# A nanobody against a Bet v I/major latex protein domain

The starting design is a 121-residue nanobody that lies across loops and a helical stretch of its target, a Bet v I/Major latex protein domain-containing protein from Mesangiospermae. All structures and rankings here are computed predictions of the interface, with no experiment behind them.

Target sequence: MHGQVSNELEVDVPASKVWEIYGTTKLPQLTQEALKDFVEKVEIVGDGGVGSTVKIVFVPGVIPGITWYKKKYTKVDNENRVKETEDVEGGYLDLGFTLYRVRFEIIEKDKDSSIIKSTVEYDLKDEAAANASIISIAPYAKLAQAAKEQLIKTKA

Starting design: EVQLLESGGGLVQPGGSLRLSCAASGFTSDTLYSYWVRQAPGKGPEWVSTINDKSGVTYYADSVKGRFTISRDNSKNTLYLQMNSLRAEDTAVYYCAKITVDENDNLSAYRGQGTLVTVSS

The two are predicted to dock like this:
């Protein structure tokens, strides 16, 4: 089965400033800070371009049946401000997911404001259909809110 | 003033059973997951079992599958862990925990103070 969930958050900050976080390794660094009640450790390999990997180790119990996963950056489009990642090891793949993709899009609203759009897209084996219930956009919504708060503080 | 209060721990012989309860109060946000984590003396925390509060789907760590059953009673705001066929390695403080999500998709994590389970001959 195929599924998709998304979140949009408006930020009164230019898209280029939001992209300085989302388009670089600052985003996984922010993940560790902003989601410290959920994420125990983040390990980054690479410079943040396509092919870079991020391993995320979770605080025990926050995601059922998942203790860690590794994802790979599959798209980093600085011109259109789009980043995509796909899981490559562990986590969701061990629970019958055959695709787990996250897409971040930083959409210019006007010169002083933007939208952070986060999308989780997945494919799941039919025999594992019950595991679709662990899919949530909430972690990426929380990350977007943390990025917004950081950027608003530096705007003043 | 949110509270998670565990009860039902105690001393039990190997092969015995216990039922843990966790009373939840003061929560205004929707619950995403209710779960149990345990911590054995000198060890880090270990996830035990989770229930998805909307779907009722349950998940178990391999170490407890077939022996433990998570359940809840929504009318009493109470989470349960039925523990059967207990072993010495199940000795730990058991914590009830909850993850909530608000209308803005903000996550919050809560953990109680724990109840001690000792499995000893």
């Amino acid at each position: 089965m195929h599924g998709q969930v998304s979140n949009e958050l408006e930020v009164d900050v230019p898209a280029s400033k939001v992209w300085e976080i989302y388009g670089t390794t600052k985003l996984p660094q922010l993940t560790q800070e902003a989601l410290k009640d959920f994420v125990e450790k983040v390990e980054i390999v690479g410079d943040g371009g396509v092919g870079s990997t991020v391993k995320i180790v979770f605080v025990p119990g926050v995601i059922p049946g998942i203790t860690w996963y590794k994802k790979k950056y599959t798209k980093v489009d600085n011109e259109n401000r789009v980043k995509e990642t796909e899981d490559v090891e562990g986590g969701y793949l061990d629970l019958g997911f055959t695709l787990y993709r996250v897409r971040f899009e930083i959409i210019e609203k006007d010169k002083d404001s933007s939208i952070i759009k986060s999308t989780v897209e997945y494919d799941l084996k039919d025999e594992a259909a019950a595991n679709a219930s662990i899919i949530s956009i909430a972690p990426y919504a929380k990350l977007a809110q943390a990025a917004k708060e950081q950027l608003i503080k530096t705007k003043a | 003033e949110v509270q998670l209060l565990e009860s039902g721990g105690g001393l039990v012989q190997p092969g015995g059973s216990l039922r843990l309860s966790c009373a939840a109060s003061g929560f205004t946000s929707d619950t995403l997951y209710s779960y149990w984590v345990r911590q054995a003396p000198g060890k880090g925390p270990e996830w035990v079992s989770t229930i998805n509060d909307k779907s009722g789907v349950t998940y178990y760590a391999d170490s407890v599958k077939g022996r433990f059953t998570i359940s809840r009673d929504n009318s009493k705001n109470t989470l349960y862990l039925q523990m059967n066929s207990l072993r010495a390695e199940d000795t730990a403080v058991y914590y009830c925990a909850k993850i909530t999500v608000d209308e803005n998709d903000n996550l919050s994590a809560y953990r109680g103070q724990g109840t001690l389970v000792t499995v000893s001959s």

Numbering runs sequentially along each chain and follows no antibody scheme. The target's P60–G65 loop rests against the binder's Y33 and Y35 in CDR1, P45 and W47 in the framework, and T50 and Y59 in CDR2. Binder Y59 also reaches the helical target residues S133 and I134. In CDR3, I99, L107 and A109 gather around target F38, while D105 and L107 meet target A138.

## CDR1 and CDR3 around target P64, F38 and A138

The first candidate carries Y33→F and ranks level with the starting design. Both rings lie against target P64, and the phenylalanine also touches target I134, while binder N52 picks up a hydrogen bond to target S133. The hydroxyl seems dispensable, but removing it brings no clear gain. The parent sequence, meaning the best design so far, stays as it is.

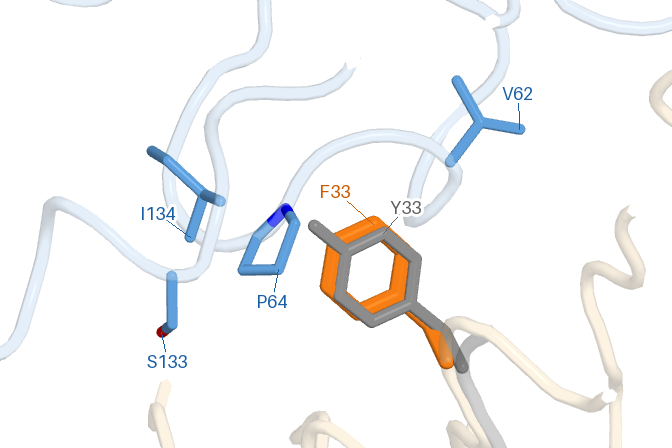
Y33→F, with the old side chain in gray, the new one in orange, and target V62, P64, S133 and I134 in blue. Each close-up shows one of several predicted models, with close polar atoms joined by dashes; the text counts only contacts that most of the models share.

Combining D105→F with L107→V is predicted to be severely damaging. In the parent sequence, D105 touches target A138, and L107 spans target F38, A138 and P139, with a backbone hydrogen bond to K142. The candidate cannot be placed reliably, so there are no new contacts to read. Valine may be too short for that span, or phenylalanine too bulky beside the helix.

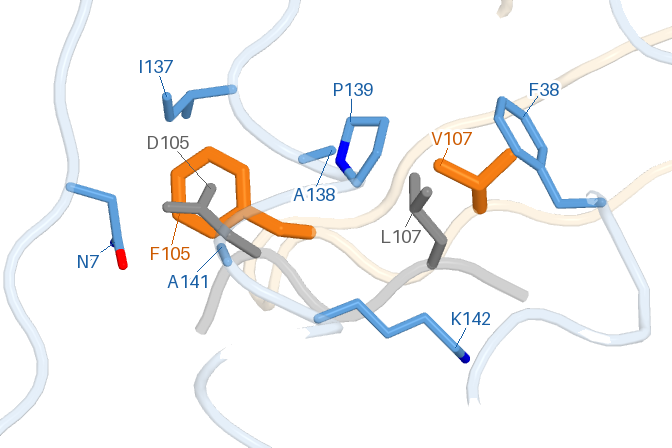
D105→F and L107→V near target N7, F38, A138, P139 and K142.

With Y33→W and S108→V, the design ranks worse. The original tyrosine sits on target P64 and the serine only grazes target F38, but the model offers no trustworthy arrangement for their replacements. An indole could crowd the target loop, though the valine may share the blame.

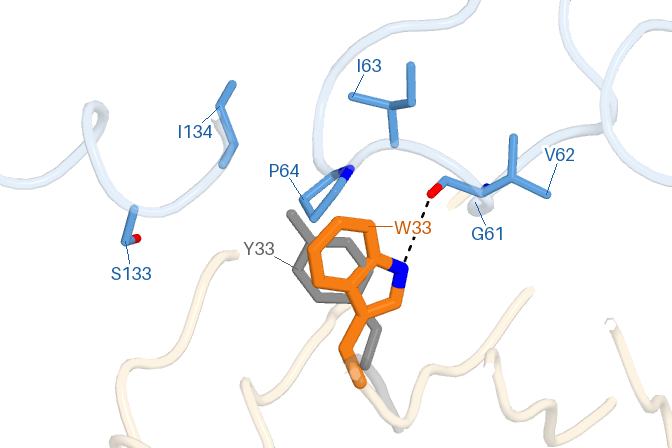
Y33→W beside target G61 through P64, S133 and I134.

Y33→F returns alongside A109→N, and this candidate ranks better. F33 again touches target P64 and I134. N109 keeps alanine's contact with target F38 and adds a hydrogen bond to the backbone of target D37, although binder W47 loses target P60. Since Y33→F alone is neutral, the gain probably comes from the longer side chain at 109, perhaps with help from F33. Both swaps enter the parent sequence.

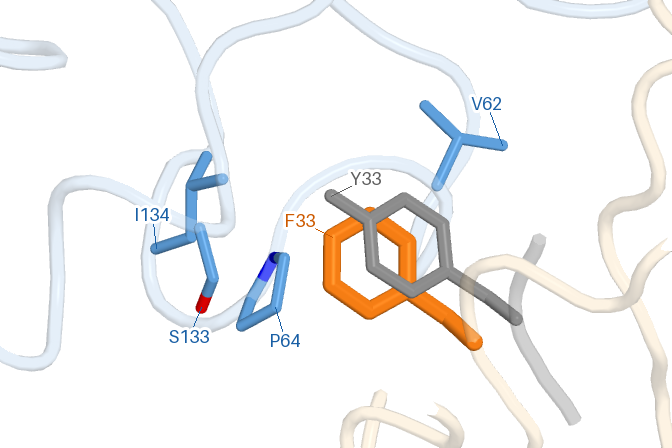
Y33→F among target V62, P64, S133 and I134.

The single swap D105→L is predicted to be advantageous. In the parent sequence, the aspartate hydrogen-bonds to target N7 and lies against target A138 and A141. Leucine touches the same residues without the bond. A surface of alanine methyl groups plausibly suits an aliphatic side chain better than a carboxylate, which is costly to strip of water. L105 is carried forward.

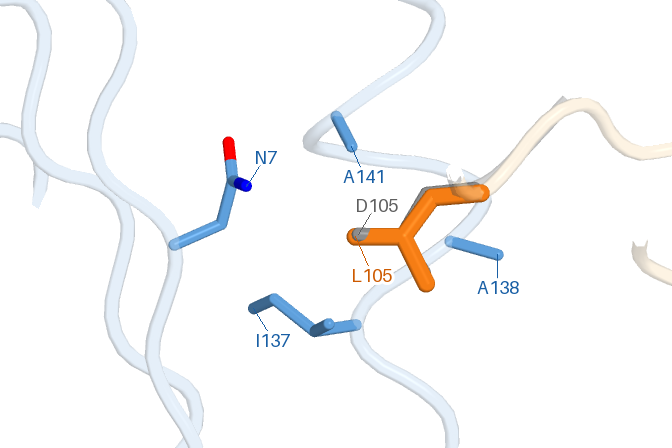
D105→L facing target N7, I137, A138 and A141.

## CDR2 and other contacts along the helical stretch

Next come Y59→L and S108→D, which together rank worse. Y59 at this stage lies on target P64 and I134 and hydrogen-bonds to target N131, whereas leucine merely brushes that area. Binder W47 also loses target P64, and binder N52 its bond to target S133. Position 108 grazes target F38 either way, so the missing tyrosine is the likelier cause, though it is not isolated.

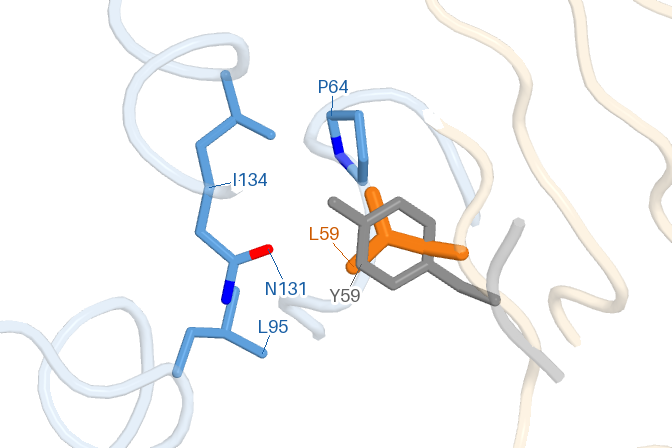
Y59→L with target P64, L95, N131 and I134.

The candidate bearing N52→V and T58→L ranks better and becomes the parent sequence. Valine replaces the hydrogen bond to target S133 with a packing contact, and binder Y59 settles against target N131. Neither residue at 58 holds a lasting contact with the target. A compact nonpolar group may fit well at 52, but an indirect contribution from L58 remains possible.

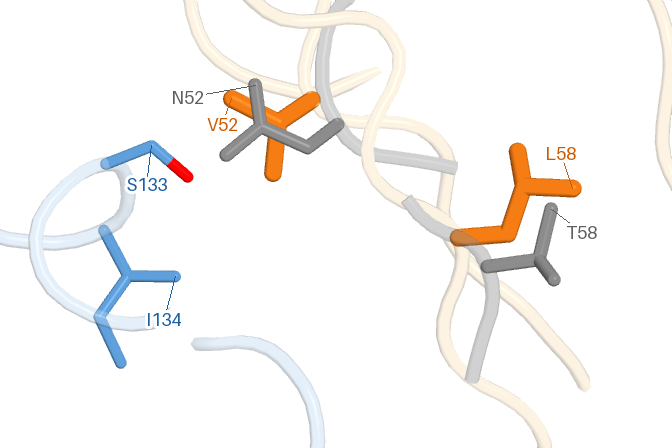
N52→V and T58→L, shown with target S133 and I134.

Pairing V57→W with L105→E is predicted to be damaging. Tryptophan makes firmer contact with target A130 than valine does, and binder F33 adds target V62. Glutamate restores a hydrogen bond to target N7 and keeps A141, but gives up A138. Returning a charge to that alanine patch is a reasonable explanation, consistent with the aspartate result, although the tryptophan may have its own cost.

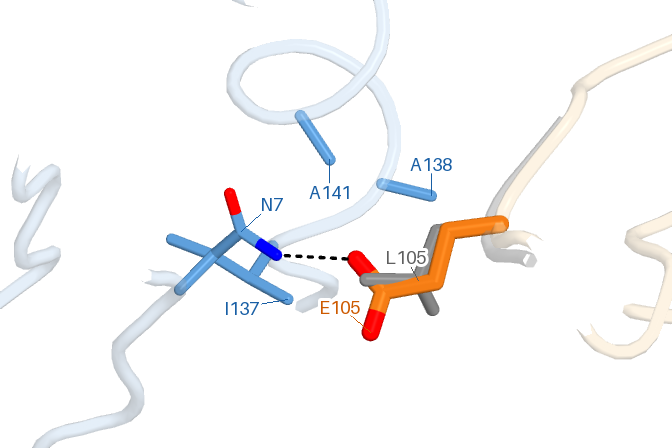
L105→E beside target N7, I137, A138 and A141.

L32→S and S55→A leave the ranking about where it is. The first removes a glancing contact with target S136, and the second a hydrogen bond to target S133. Meanwhile, binder F33 gains target V62 and binder V101 gains target A138. Either the lost contacts matter little or the new ones compensate. Neither swap is kept.

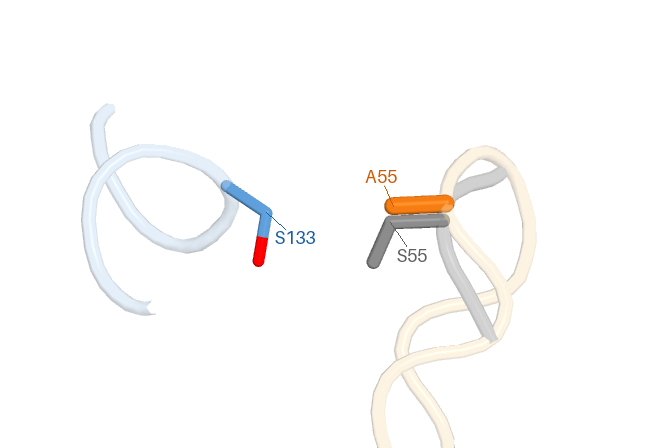
S55→A next to target S133.

## The target's P60–G65 loop and its surroundings

Introducing Y35→S with S108→W makes the design rank worse. Serine hydrogen-bonds to the backbone of target G61, where the tyrosine had packed, and tryptophan at 108 still only skims target F38. Glycine leaves its backbone open to a flat ring, so the bond may be poor compensation for lost coverage. The largely unengaged indole could also contribute.

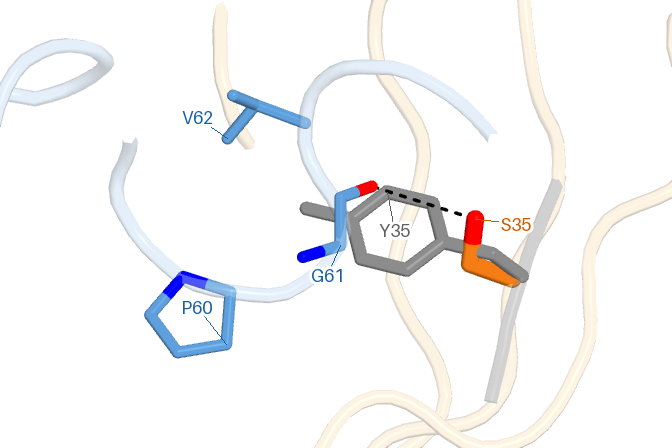
Y35→S against target P60, G61 and V62.

On its own, V52→Y is predicted to be damaging. Tyrosine keeps valine's contact with target S133 and extends to target P64 and I134. Binder F33 loses exactly those two partners and touches target V62 instead. The new ring appears to displace a well-seated neighbour, which suggests that room at 52 is limited.

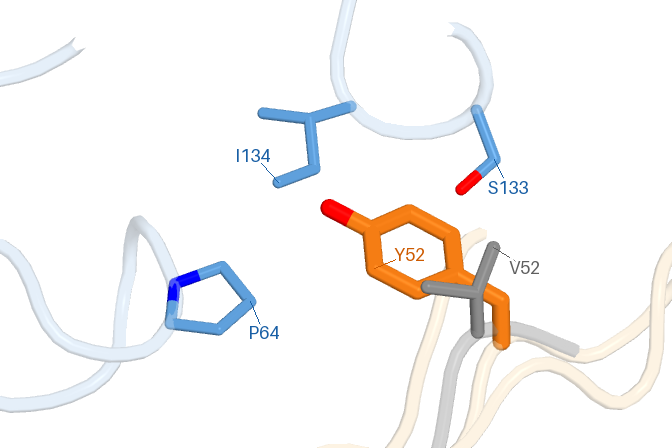
V52→Y among target P64, S133 and I134.

Together, V57→I and N109→Q are predicted to be tolerated, with no real change in rank, and are not adopted. Isoleucine firms up the light contact with target A130. Glutamine stays on target F38 but lacks the bond to the target's D37 backbone. That bond may be dispensable, unless the isoleucine offsets its loss.

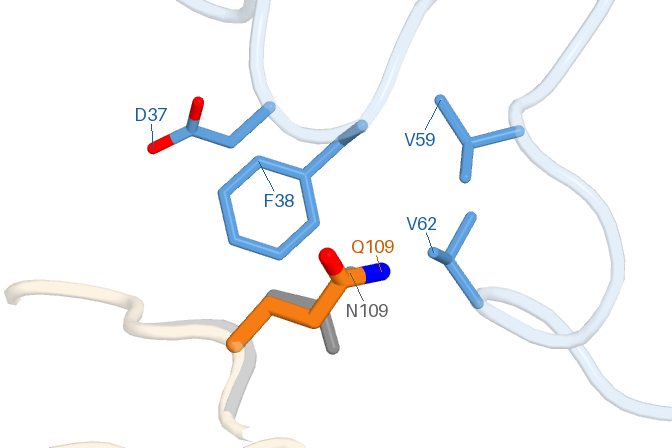
N109→Q near target D37, F38, V59 and V62.

A candidate with V52→T and L58→T ranks worse. Threonine has nearly valine's shape and still touches target S133, but binder S55 loses its hydrogen bond to that residue. Position 58 again has no stable target partner. Added polarity at 52 may be unfavorable, or leucine at 58 may support CDR2 indirectly; the pair cannot distinguish these.

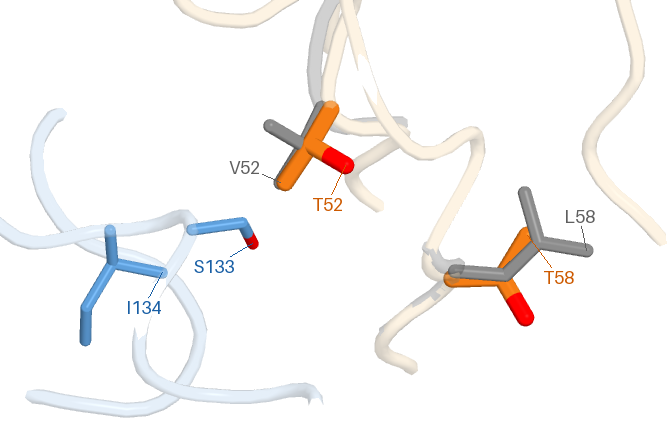
V52→T and L58→T, shown with target S133 and I134.

N109→I ranks on a par with the parent sequence, which keeps its asparagine. Isoleucine lies against target D37 and F38 without the hydrogen bond. Packing can apparently stand in for that bond, so the useful feature at 109 may simply be more reach than alanine offers.

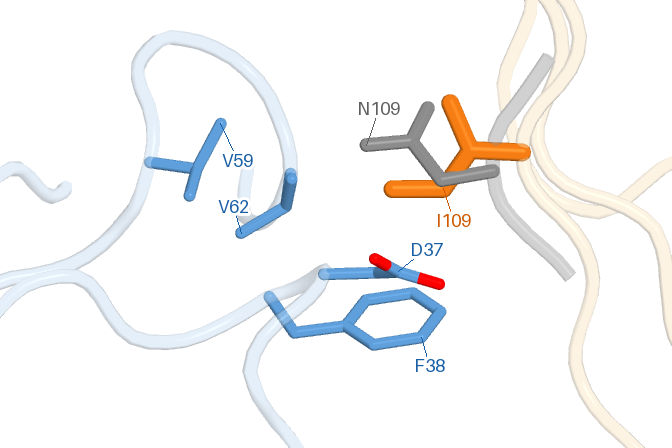
N109→I beside target D37, F38, V59 and V62.

When F33→Y is combined with Y59→T, the candidate ranks far worse. Y33 keeps target P64, adds V62, and exchanges packing on I134 for a bond to its backbone. T59 loses the tyrosine's contacts with target N131 and I134 and only skirts P64 and G65. Binder V52 gains target P64 as binder W47 loses it. Tyrosine and phenylalanine rank alike at 33 in the starting background, so suspicion falls mainly on the loss of Y59.

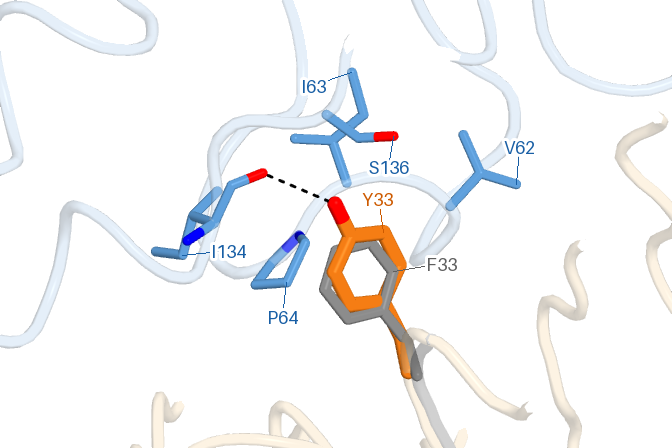
F33→Y with target V62, I63, P64, I134 and S136.

## The edge of CDR2 and the CDR3 face

The swap K54→R is predicted to be tolerated but no better, and the parent sequence stands. Neither positively charged side chain engages the target consistently, which fits the neutral result. Binder W47 loses target P64 here too, so that loss alone seems insufficient to lower a ranking.

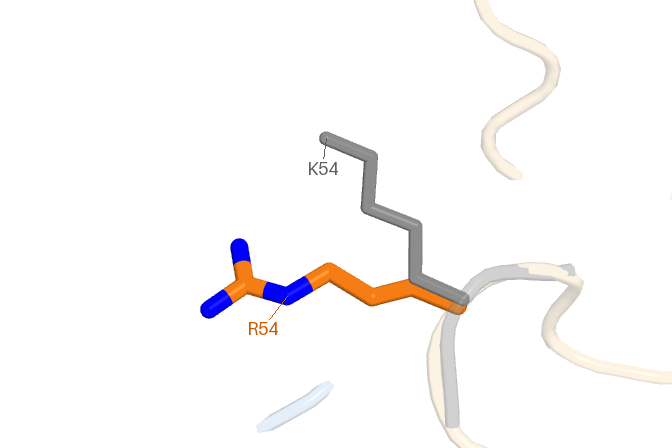
K54→R, with no target residue near enough to be drawn.

Making both I99→Q and L107→R is predicted to be highly damaging. Glutamine trades packing on target F38 and V62 for a hydrogen bond to the V62 backbone. Arginine keeps target F38 and bonds to S136, but leaves A138 and P139. Elsewhere, binder F33, W47 and V52 lose target I134, P64 and S133 respectively, although F33 and Y59 find other contacts. Polar groups in this hydrophobic cluster seem to unsettle the wider interface, with each swap's share unknown.

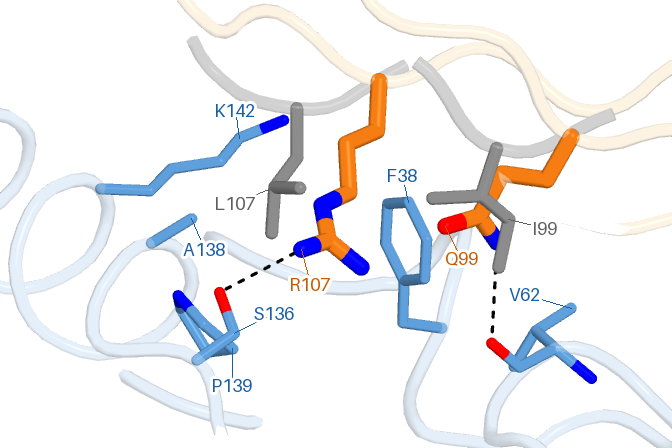
I99→Q and L107→R among target F38, V62, S136, A138, P139 and K142.

## The whole interface

The best design carries Y33→F, N52→V, T58→L, D105→L and A109→N. It ranks far better than the start, and its interface is predicted with confidence.

Final design: EVQLLESGGGLVQPGGSLRLSCAASGFTSDTLFSYWVRQAPGKGPEWVSTIVDKSGVLYYADSVKGRFTISRDNSKNTLYLQMNSLRAEDTAVYYCAKITVDENLNLSNYRGQGTLVTVSS

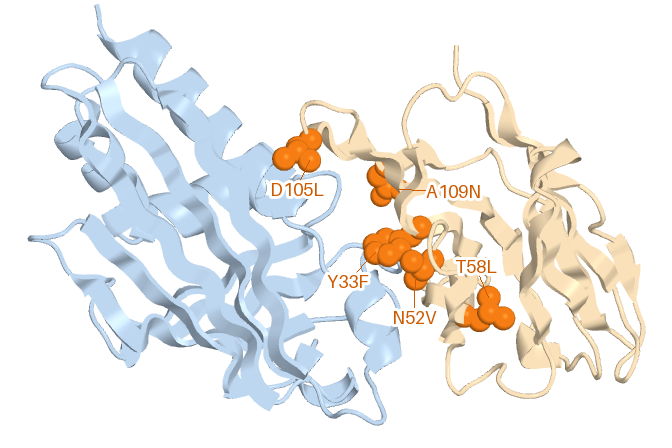
The final complex, with the target in pale blue, the binder in pale orange, and side chains that differ from the start as orange spheres.

The predictions favor a binder that covers the target's P60–G65 loop with aromatic rings. F33, Y35, W47 and Y59 do this, with F33 and Y59 also bridging to target I134. In CDR3 they favor aliphatic side chains: I99 and L107 around target F38, and L105 on target A138 and A141. The case for L105 rests on a single swap, whereas those for Y35, Y59, I99 and L107 rest on pairs, and W47 is never varied. Binder position 52 appears to suit a compact nonpolar residue, and 109 something longer than alanine, whether polar or not. Positions 32, 54 and 55 accept the swaps tried.

The predictions argue against crowding binder positions 33 and 52 with larger rings, shrinking the tyrosines at 35 and 59, shortening L107, and putting polar or charged groups at 99, 105 and 107. On this surface, a new hydrogen bond is not expected to repay the loss of well-fitted hydrophobic packing.